The starting design is a nanobody (VHH) modelled against a nuclear transport factor 2 family protein.

Target sequence: MKTLKYLPVPPWDMETAALRLKLLEDDFNSLDAKRISDNFTVEAEVRFGTHFLRGRGEIRKFIAADLATRNSYKLNLDLWGALKGRMALRFELEWSDADEKPYKSYGIQVFQFDDEGSITMNFVSFNDQELS

Starting nanobody: QVQLVESGGGLVQPGGSLRLSCAASGFTFSDRFMNWVRQPPGKGLEWVSAISESGDSTYYADSVEGRFTIIRDNDKKMVYLQMTSLKTEDTAVYYCARVVVWRGDDGTLVVDPEGQGTQVTVSS

Modelled complex:
Amino acid sequence: MKTLKYLPVPPWDMETAALRLKLLEDDFNSLDAKRISDNFTVEAEVRFGTHFLRGRGEIRKFIAADLATRNSYKLNLDLWGALKGRMALRFELEWSDADEKPYKSYGIQVFQFDDEGSITMNFVSFNDQELS
Amino acid sequence: QVQLVESGGGLVQPGGSLRLSCAASGFTFSDRFMNWVRQPPGKGLEWVSAISESGDSTYYADSVEGRFTIIRDNDKKMVYLQMTSLKTEDTAVYYCARVVVWRGDDGTLVVDPEGQGTQVTVSS
Repeated sequence: MKTLKYLPVPPWDMETAALRLKLLEDDFNSLDAKRISDNFTVEAEVRFGTHFLRGRGEIRKFIAADLATRNSYKLNLDLWGALKGRMALRFELEWSDADEKPYKSYGIQVFQFDDEGSITMNFVSFNDQELS
Repeated sequence: QVQLVESGGGLVQPGGSLRLSCAASGFTFSDRFMNWVRQPPGKGLEWVSAISESGDSTYYADSVEGRFTIIRDNDKKMVYLQMTSLKTEDTAVYYCARVVVWRGDDGTLVVDPEGQGTQVTVSS
């Protein structure tokens, strides 16, 4: 018998996609790089800005390094569309740097999920705004 | 209005069998995974089993695998849980559910049961 990792799983409708996305949002806001990277398949492909990552190991290392640069981390994911195994969303990230200067990042990302609910592909683009 | 009505619970001896039923209405039944969850006495809800929209894929918690079988009938809008080799640990109120957030790695379960459930008591 197959071992099930997540519910809900694709094919997505807007309700089931939003539920899976909330789980992912909570994982990011936990600041736990292992918990975040466990959402991805062993061979997942990620483009985060201009960083290209292949595989769960590289993704975990990158996330850990990235989270270490951000204080007061608060991610909000906003689902815009879902079809089959794909999601498209926008996001906002509040954070501050080592000098406690506040920032807000605005971005868009897309996902491809496999039939067990794990991410196989994730493309992320964003811009940072220093807040005064 | 979504309605889920569980039935078929009762008192049974260890090693016995029961078949639970869930009658569904108020949503497009064939478009949803269906689940069984249970609440043992004095404990929180735990996930038991899931079945895909078509019934082609079935999934079970480790504690019930090999003993329980989930079945659906999309024409009648019914989900069943065939339970065999029952143990005292299976004593619980059983609920069917269409909306479940679950993570196998840590057992995280978020569900709003929509029916009253059906009591299963396994006791000598």

Residues are numbered sequentially along each chain, without an antibody numbering scheme. All structures and binding outcomes here are computed predictions, and none has been checked by experiment.

The binder's third hypervariable loop (CDR3) lies along the target's N-terminal loop, with binder W102 and G104 making backbone hydrogen bonds to target L7 and K5. Binder V101 rests against the target's helical L19 and L23. Salt bridges link binder R32 to target D13 and E15, and binder R98, R103 and D106 to target E15, D27 and R35, respectively. Each round tests a mutation against the baseline, the best design so far.

## Round 1: position 33

The first mutation is F to V at position 33, where the binder's aromatic ring lies against target L7 and V9. Predicted binding is stronger, and V33 enters the baseline. Valine keeps the V9 contact but gives up L7, and binder D105 no longer sits near the like-charged target D38. The smaller side chain may let the binder settle more favorably.

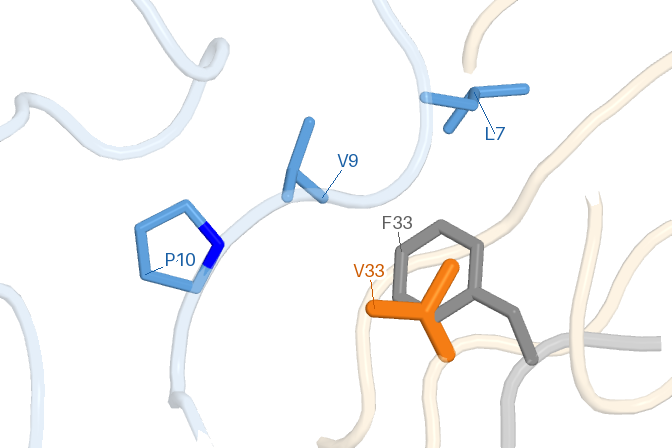
F to V at position 33, with the old side chain gray, the new one orange, and target L7, V9 and P10 blue. In every panel, a dashed line is a polar contact in that particular model; a bond that most other predictions lack is treated as absent in the text.

## Round 2: position 53

E to G at position 53 removes a side chain that touches target P11. This is expected to hurt, so E53 stays. Glycine makes no lasting target contact, suggesting that a side chain against the proline ring is useful.

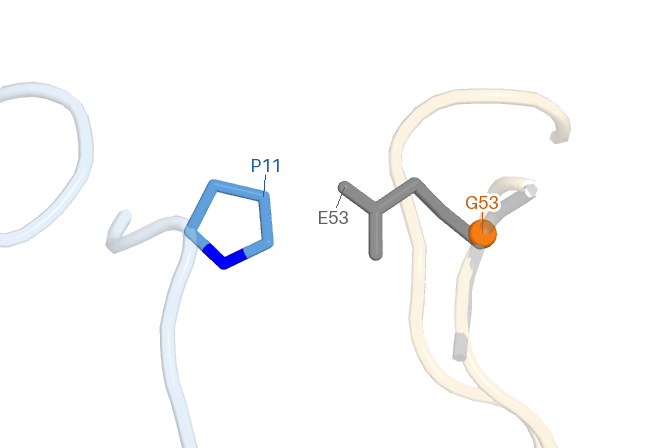
E to G at position 53, beside target P11.

## Round 3: position 102

Binder W102 spans target L4, K5, Y6 and L7 and pairs its backbone with L7. The mutation, W to V at position 102, brings a large predicted loss and is dropped. The binder can no longer be placed reliably, probably because valine cannot replace the broad indole surface along the target loop.

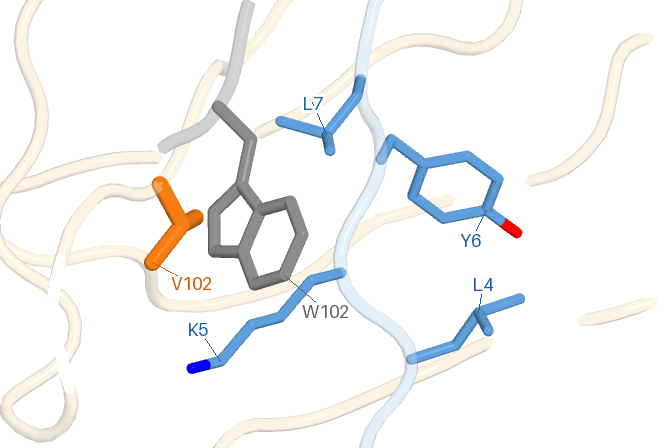
W to V at position 102, with target L4, K5, Y6 and L7.

## Round 4: position 33

V to I at position 33 adds a carbon to the side chain contacting target V9. The variant is expected to be a much weaker binder, and V33 remains. No dependable binding arrangement emerges. Size alone cannot explain this, since the larger phenylalanine was accommodated, so isoleucine's particular shape may matter.

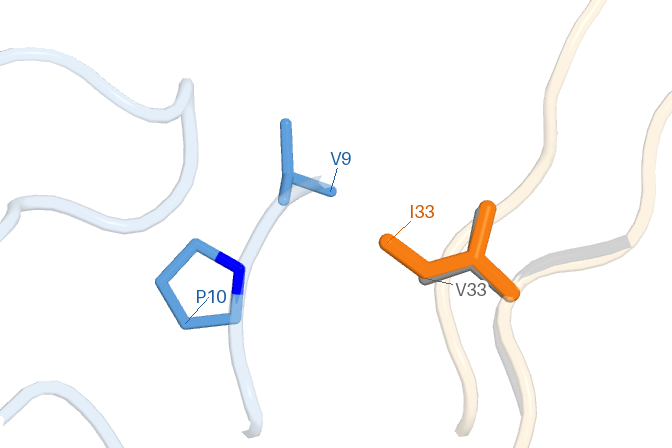
V to I at position 33, overlaid on the baseline pose near target V9 and P10.

## Round 5: position 35

N to M at position 35 replaces a polar residue that only grazes target L7. Predicted binding is far weaker, leaving the baseline unchanged. Methionine contacts target L7 and L19, but the binder sits differently, so these hydrophobic contacts may come at the expense of a better overall fit.

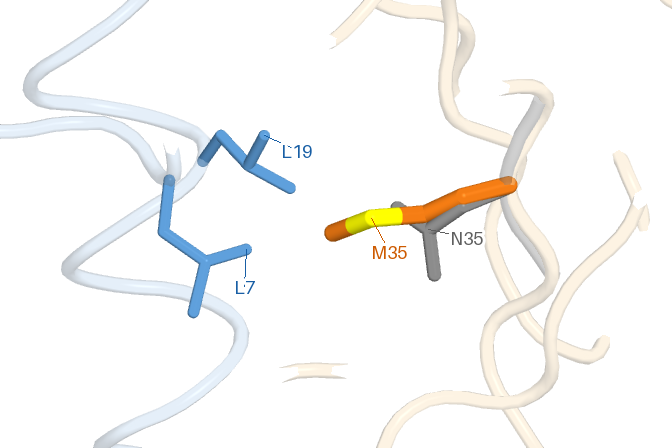
N to M at position 35, with the old binder overlaid on the new pose beside target L7 and L19.

## Round 6: position 32

In the baseline, binder R32 forms a salt bridge with target D13. Mutating R to K at position 32 is predicted to be advantageous, and K32 is carried forward with V33. Lysine keeps the positive charge and the same salt bridge, so the contacts do not explain the gain.

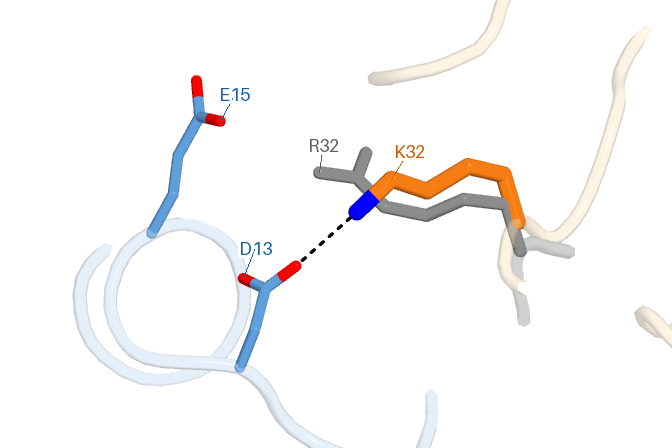
R to K at position 32, with target D13 and E15.

## Round 7: position 112

D to L at position 112 makes a hydrophobic residue of an acidic one that has no persistent target contact. The mutation is predicted to be severely damaging and is discarded. The binder's placement becomes uncertain. Target contacts offer no explanation, though D112 might support the conformation of CDR3.

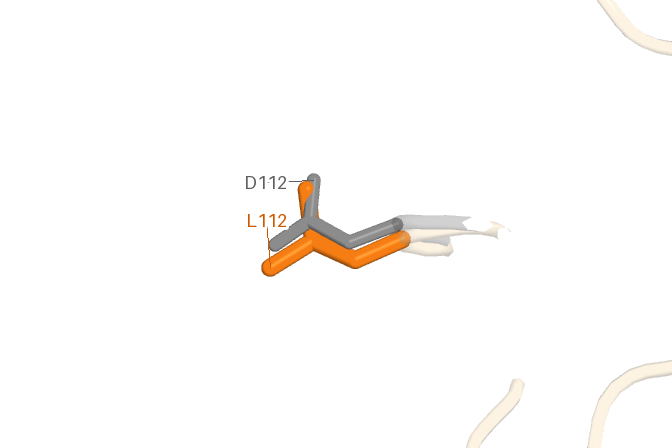
D to L at position 112, overlaid on the baseline pose, with no target residue near enough to draw.

## Round 8: position 53

E to L at position 53 removes the charge from the side chain resting on target P11. Predicted binding is essentially unchanged, and the baseline keeps E53. Leucine also rests on P11, suggesting that contact matters more here than charge.

Elsewhere, binder Y59 gains contact with target T3, and the backbone of binder Y60 hydrogen-bonds to target K2 and T3. Binder W47 loses contact with target L4, as does binder W102 with target K5 and Y6. These shifts may offset one another.

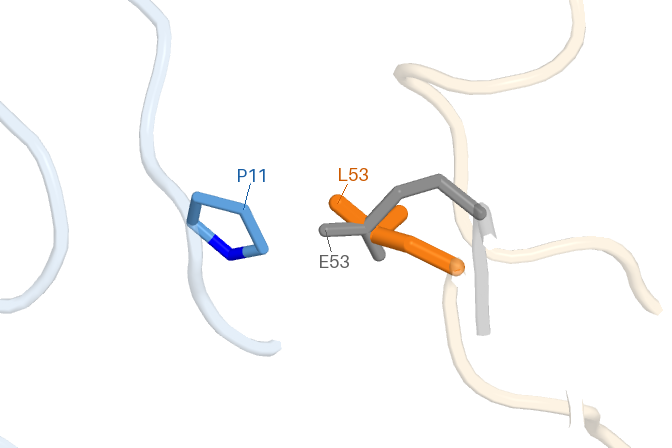
E to L at position 53, beside target P11.

## Round 9: position 101

Binder V101 sits against L19 and L23 on a target helix. V to Y at position 101 is expected to hurt greatly, and valine is retained. The variant finds no well-defined position on the target, perhaps because this hydrophobic patch lacks room for a large ring with a polar tip.

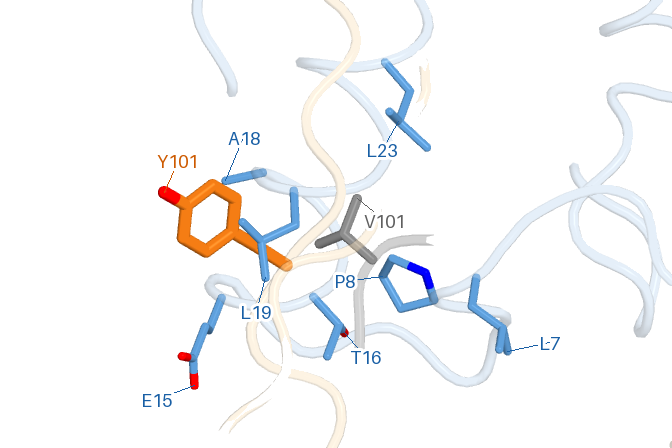
V to Y at position 101, overlaid on the baseline pose among target residues including L7, E15, L19 and L23.

## Round 10: position 100

V to M at position 100 lengthens a side chain that contacts target L7. A large predicted loss follows, and the baseline stands. The complex cannot be modelled with confidence. Both residues are hydrophobic, so valine's compact shape is probably what suits the site.

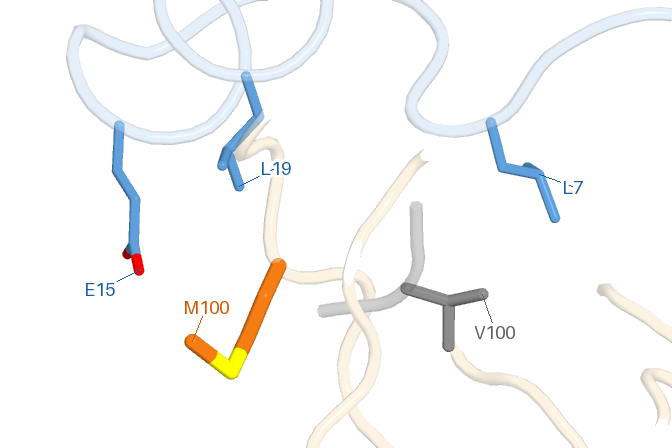
V to M at position 100, overlaid on the baseline pose with target L7, E15 and L19.

## Round 11: position 100

V to I at position 100 preserves the branching of the side chain touching target L7 while adding a carbon. Predicted binding is much weaker, so V100 stays. Isoleucine still touches L7. Binder K32 gains a salt bridge to target E15 and binder V99 reaches target L19, while binder E53 leaves target P11. These changes do not readily explain so large a loss, but the extra bulk may disturb a close fit.

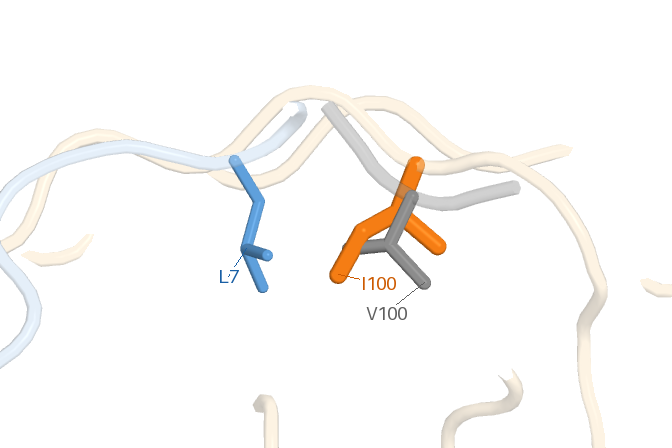
V to I at position 100, beside target L7.

## Round 12: position 103

Binder R103 lies against target L23 and forms a salt bridge with D27, though it is also near the target's positively charged R35. R to N at position 103 is predicted to be highly damaging and is not kept. No reliable pose results, plausibly because asparagine lacks both arginine's reach and its guanidinium group.

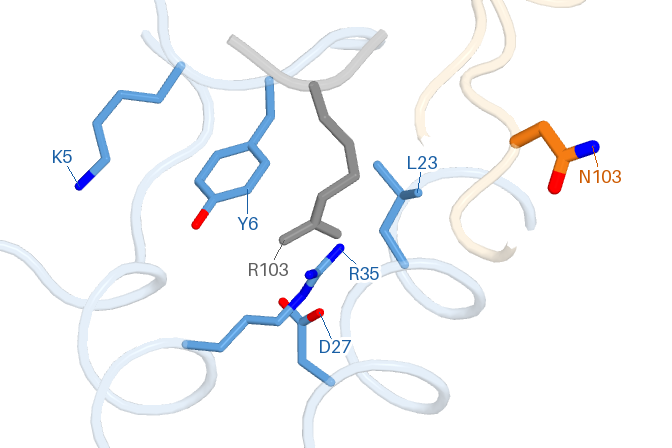
R to N at position 103, overlaid on the baseline pose near target L23, D27 and R35.

## Round 13: position 57

S to F at position 57 puts an aromatic ring where the binder only brushes target K2. This variant is expected to be a far weaker binder, and S57 remains. Phenylalanine lies against target D115. Covering a carboxylate with a nonpolar ring may cost it hydration without supplying a polar partner.

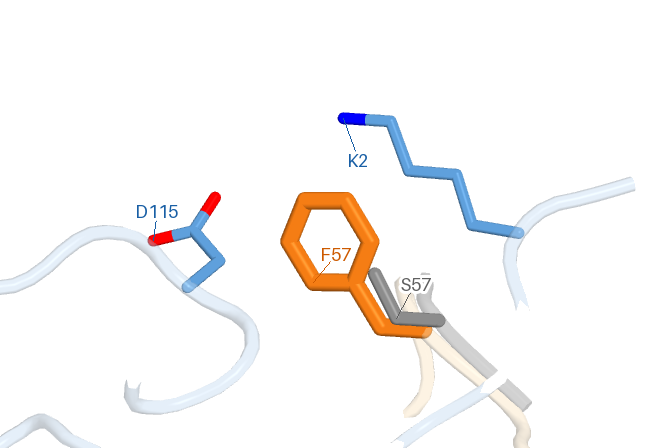
S to F at position 57, with target K2 and D115.

## Round 14: position 35

N to S at position 35 shortens the polar residue in marginal contact with target L7. The predicted loss is large, and N35 is retained. The binding arrangement is unresolved. Since methionine also fares poorly, asparagine may have a structural role within the nanobody that its target contacts do not reveal.

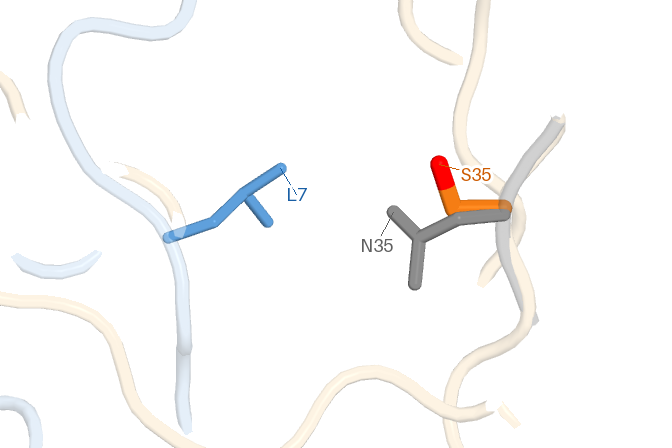
N to S at position 35, overlaid on the baseline pose beside target L7.

## Round 15: position 104

G to T at position 104 adds a side chain where the binder's backbone hydrogen-bonds to that of target K5. Predicted binding is far weaker, so glycine stays. The variant has no convincing placement. The backbone pairing may need a conformation or close approach that glycine allows most easily.

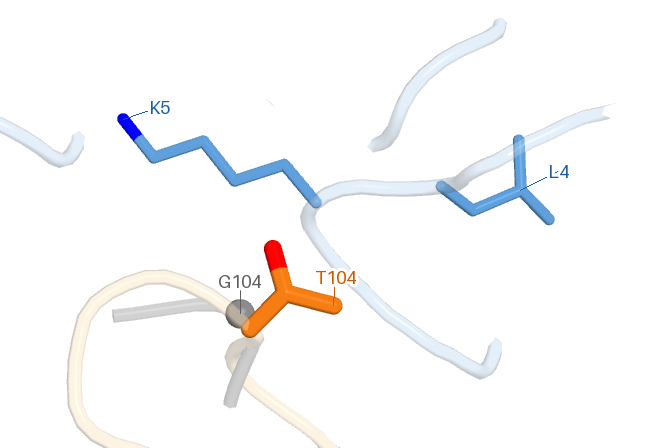
G to T at position 104, with target L4 and K5.

## Round 16: position 103

R to Q at position 103 substitutes an amide longer than asparagine for the residue engaging target L23 and D27. It is expected to hurt badly and is set aside. The pose is again uncertain, suggesting that added length does not compensate for losing the charged guanidinium group.

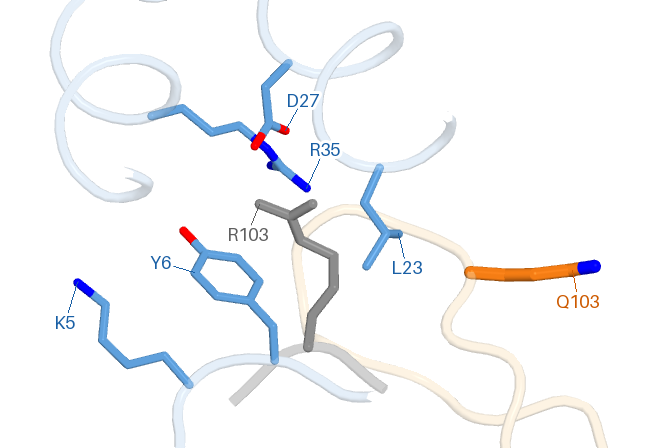
R to Q at position 103, overlaid on the baseline pose near target L23, D27 and R35.

## Round 17: position 103

R to K at position 103 keeps a positive charge where arginine meets target L23 and D27. The result is a large predicted loss, and R103 remains. The binder cannot be positioned with confidence. Charge alone therefore seems insufficient, and D27 may require arginine's reach and hydrogen-bonding geometry.

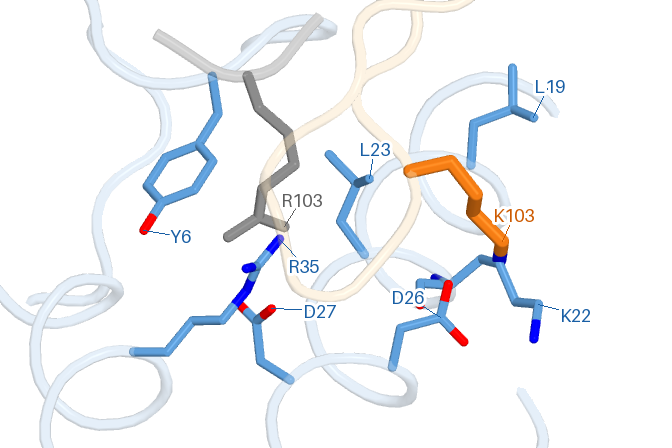
R to K at position 103, overlaid on the baseline pose near target L23, D26, D27 and R35.

## Round 18: position 104

G to L at position 104 places a hydrophobic side chain on the backbone that pairs with target K5. The mutation is predicted to be very damaging and is dropped. No trustworthy complex emerges. As polar threonine and nonpolar leucine behave alike, the likely problem is added bulk or reduced backbone freedom.

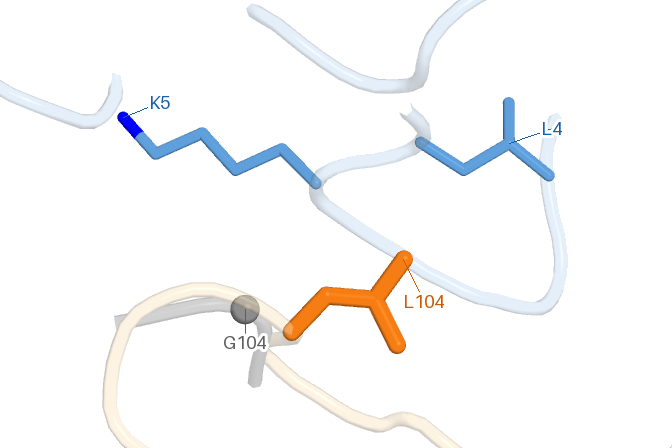
G to L at position 104, with target L4 and K5.

## The final design and what the target favors

The best design combines F to V at position 33 with R to K at position 32. It is expected to be a much stronger binder than the starting nanobody, and its interface is modelled with confidence.

Final nanobody: QVQLVESGGGLVQPGGSLRLSCAASGFTFSDKVMNWVRQPPGKGLEWVSAISESGDSTYYADSVEGRFTIIRDNDKKMVYLQMTSLKTEDTAVYYCARVVVWRGDDGTLVVDPEGQGTQVTVSS

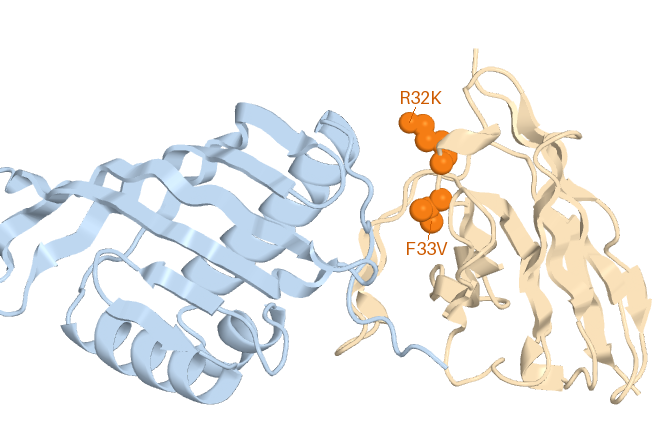
The final complex, with the target pale blue, the binder pale orange, and the mutated side chains K32 and V33 as orange spheres.

The predictions favor an interface carried by CDR3, fitted closely to the target's N-terminal loop and adjoining helix. On the binder, this means compact valines at 100 and 101 against target L7, L19 and L23, a broad tryptophan at 102 along target L4 to L7, arginine at 103 for target D27, and glycine at 104 for backbone pairing with target K5. Binder W47, Y59, E65 and D106 add contacts whose importance is untested.

Outside this loop, the predictions prefer lysine to arginine at 32, opposite target D13, and valine to phenylalanine or isoleucine at 33. At 53 they favor a side chain that reaches target P11, whether glutamate or leucine. They disfavor enlarging binder positions 100, 101 or 104, shrinking W102, replacing R103 even with lysine, and placing phenylalanine at 57. They also favor keeping binder N35 and D112, which suggests that a residue with little target contact is not necessarily free to change.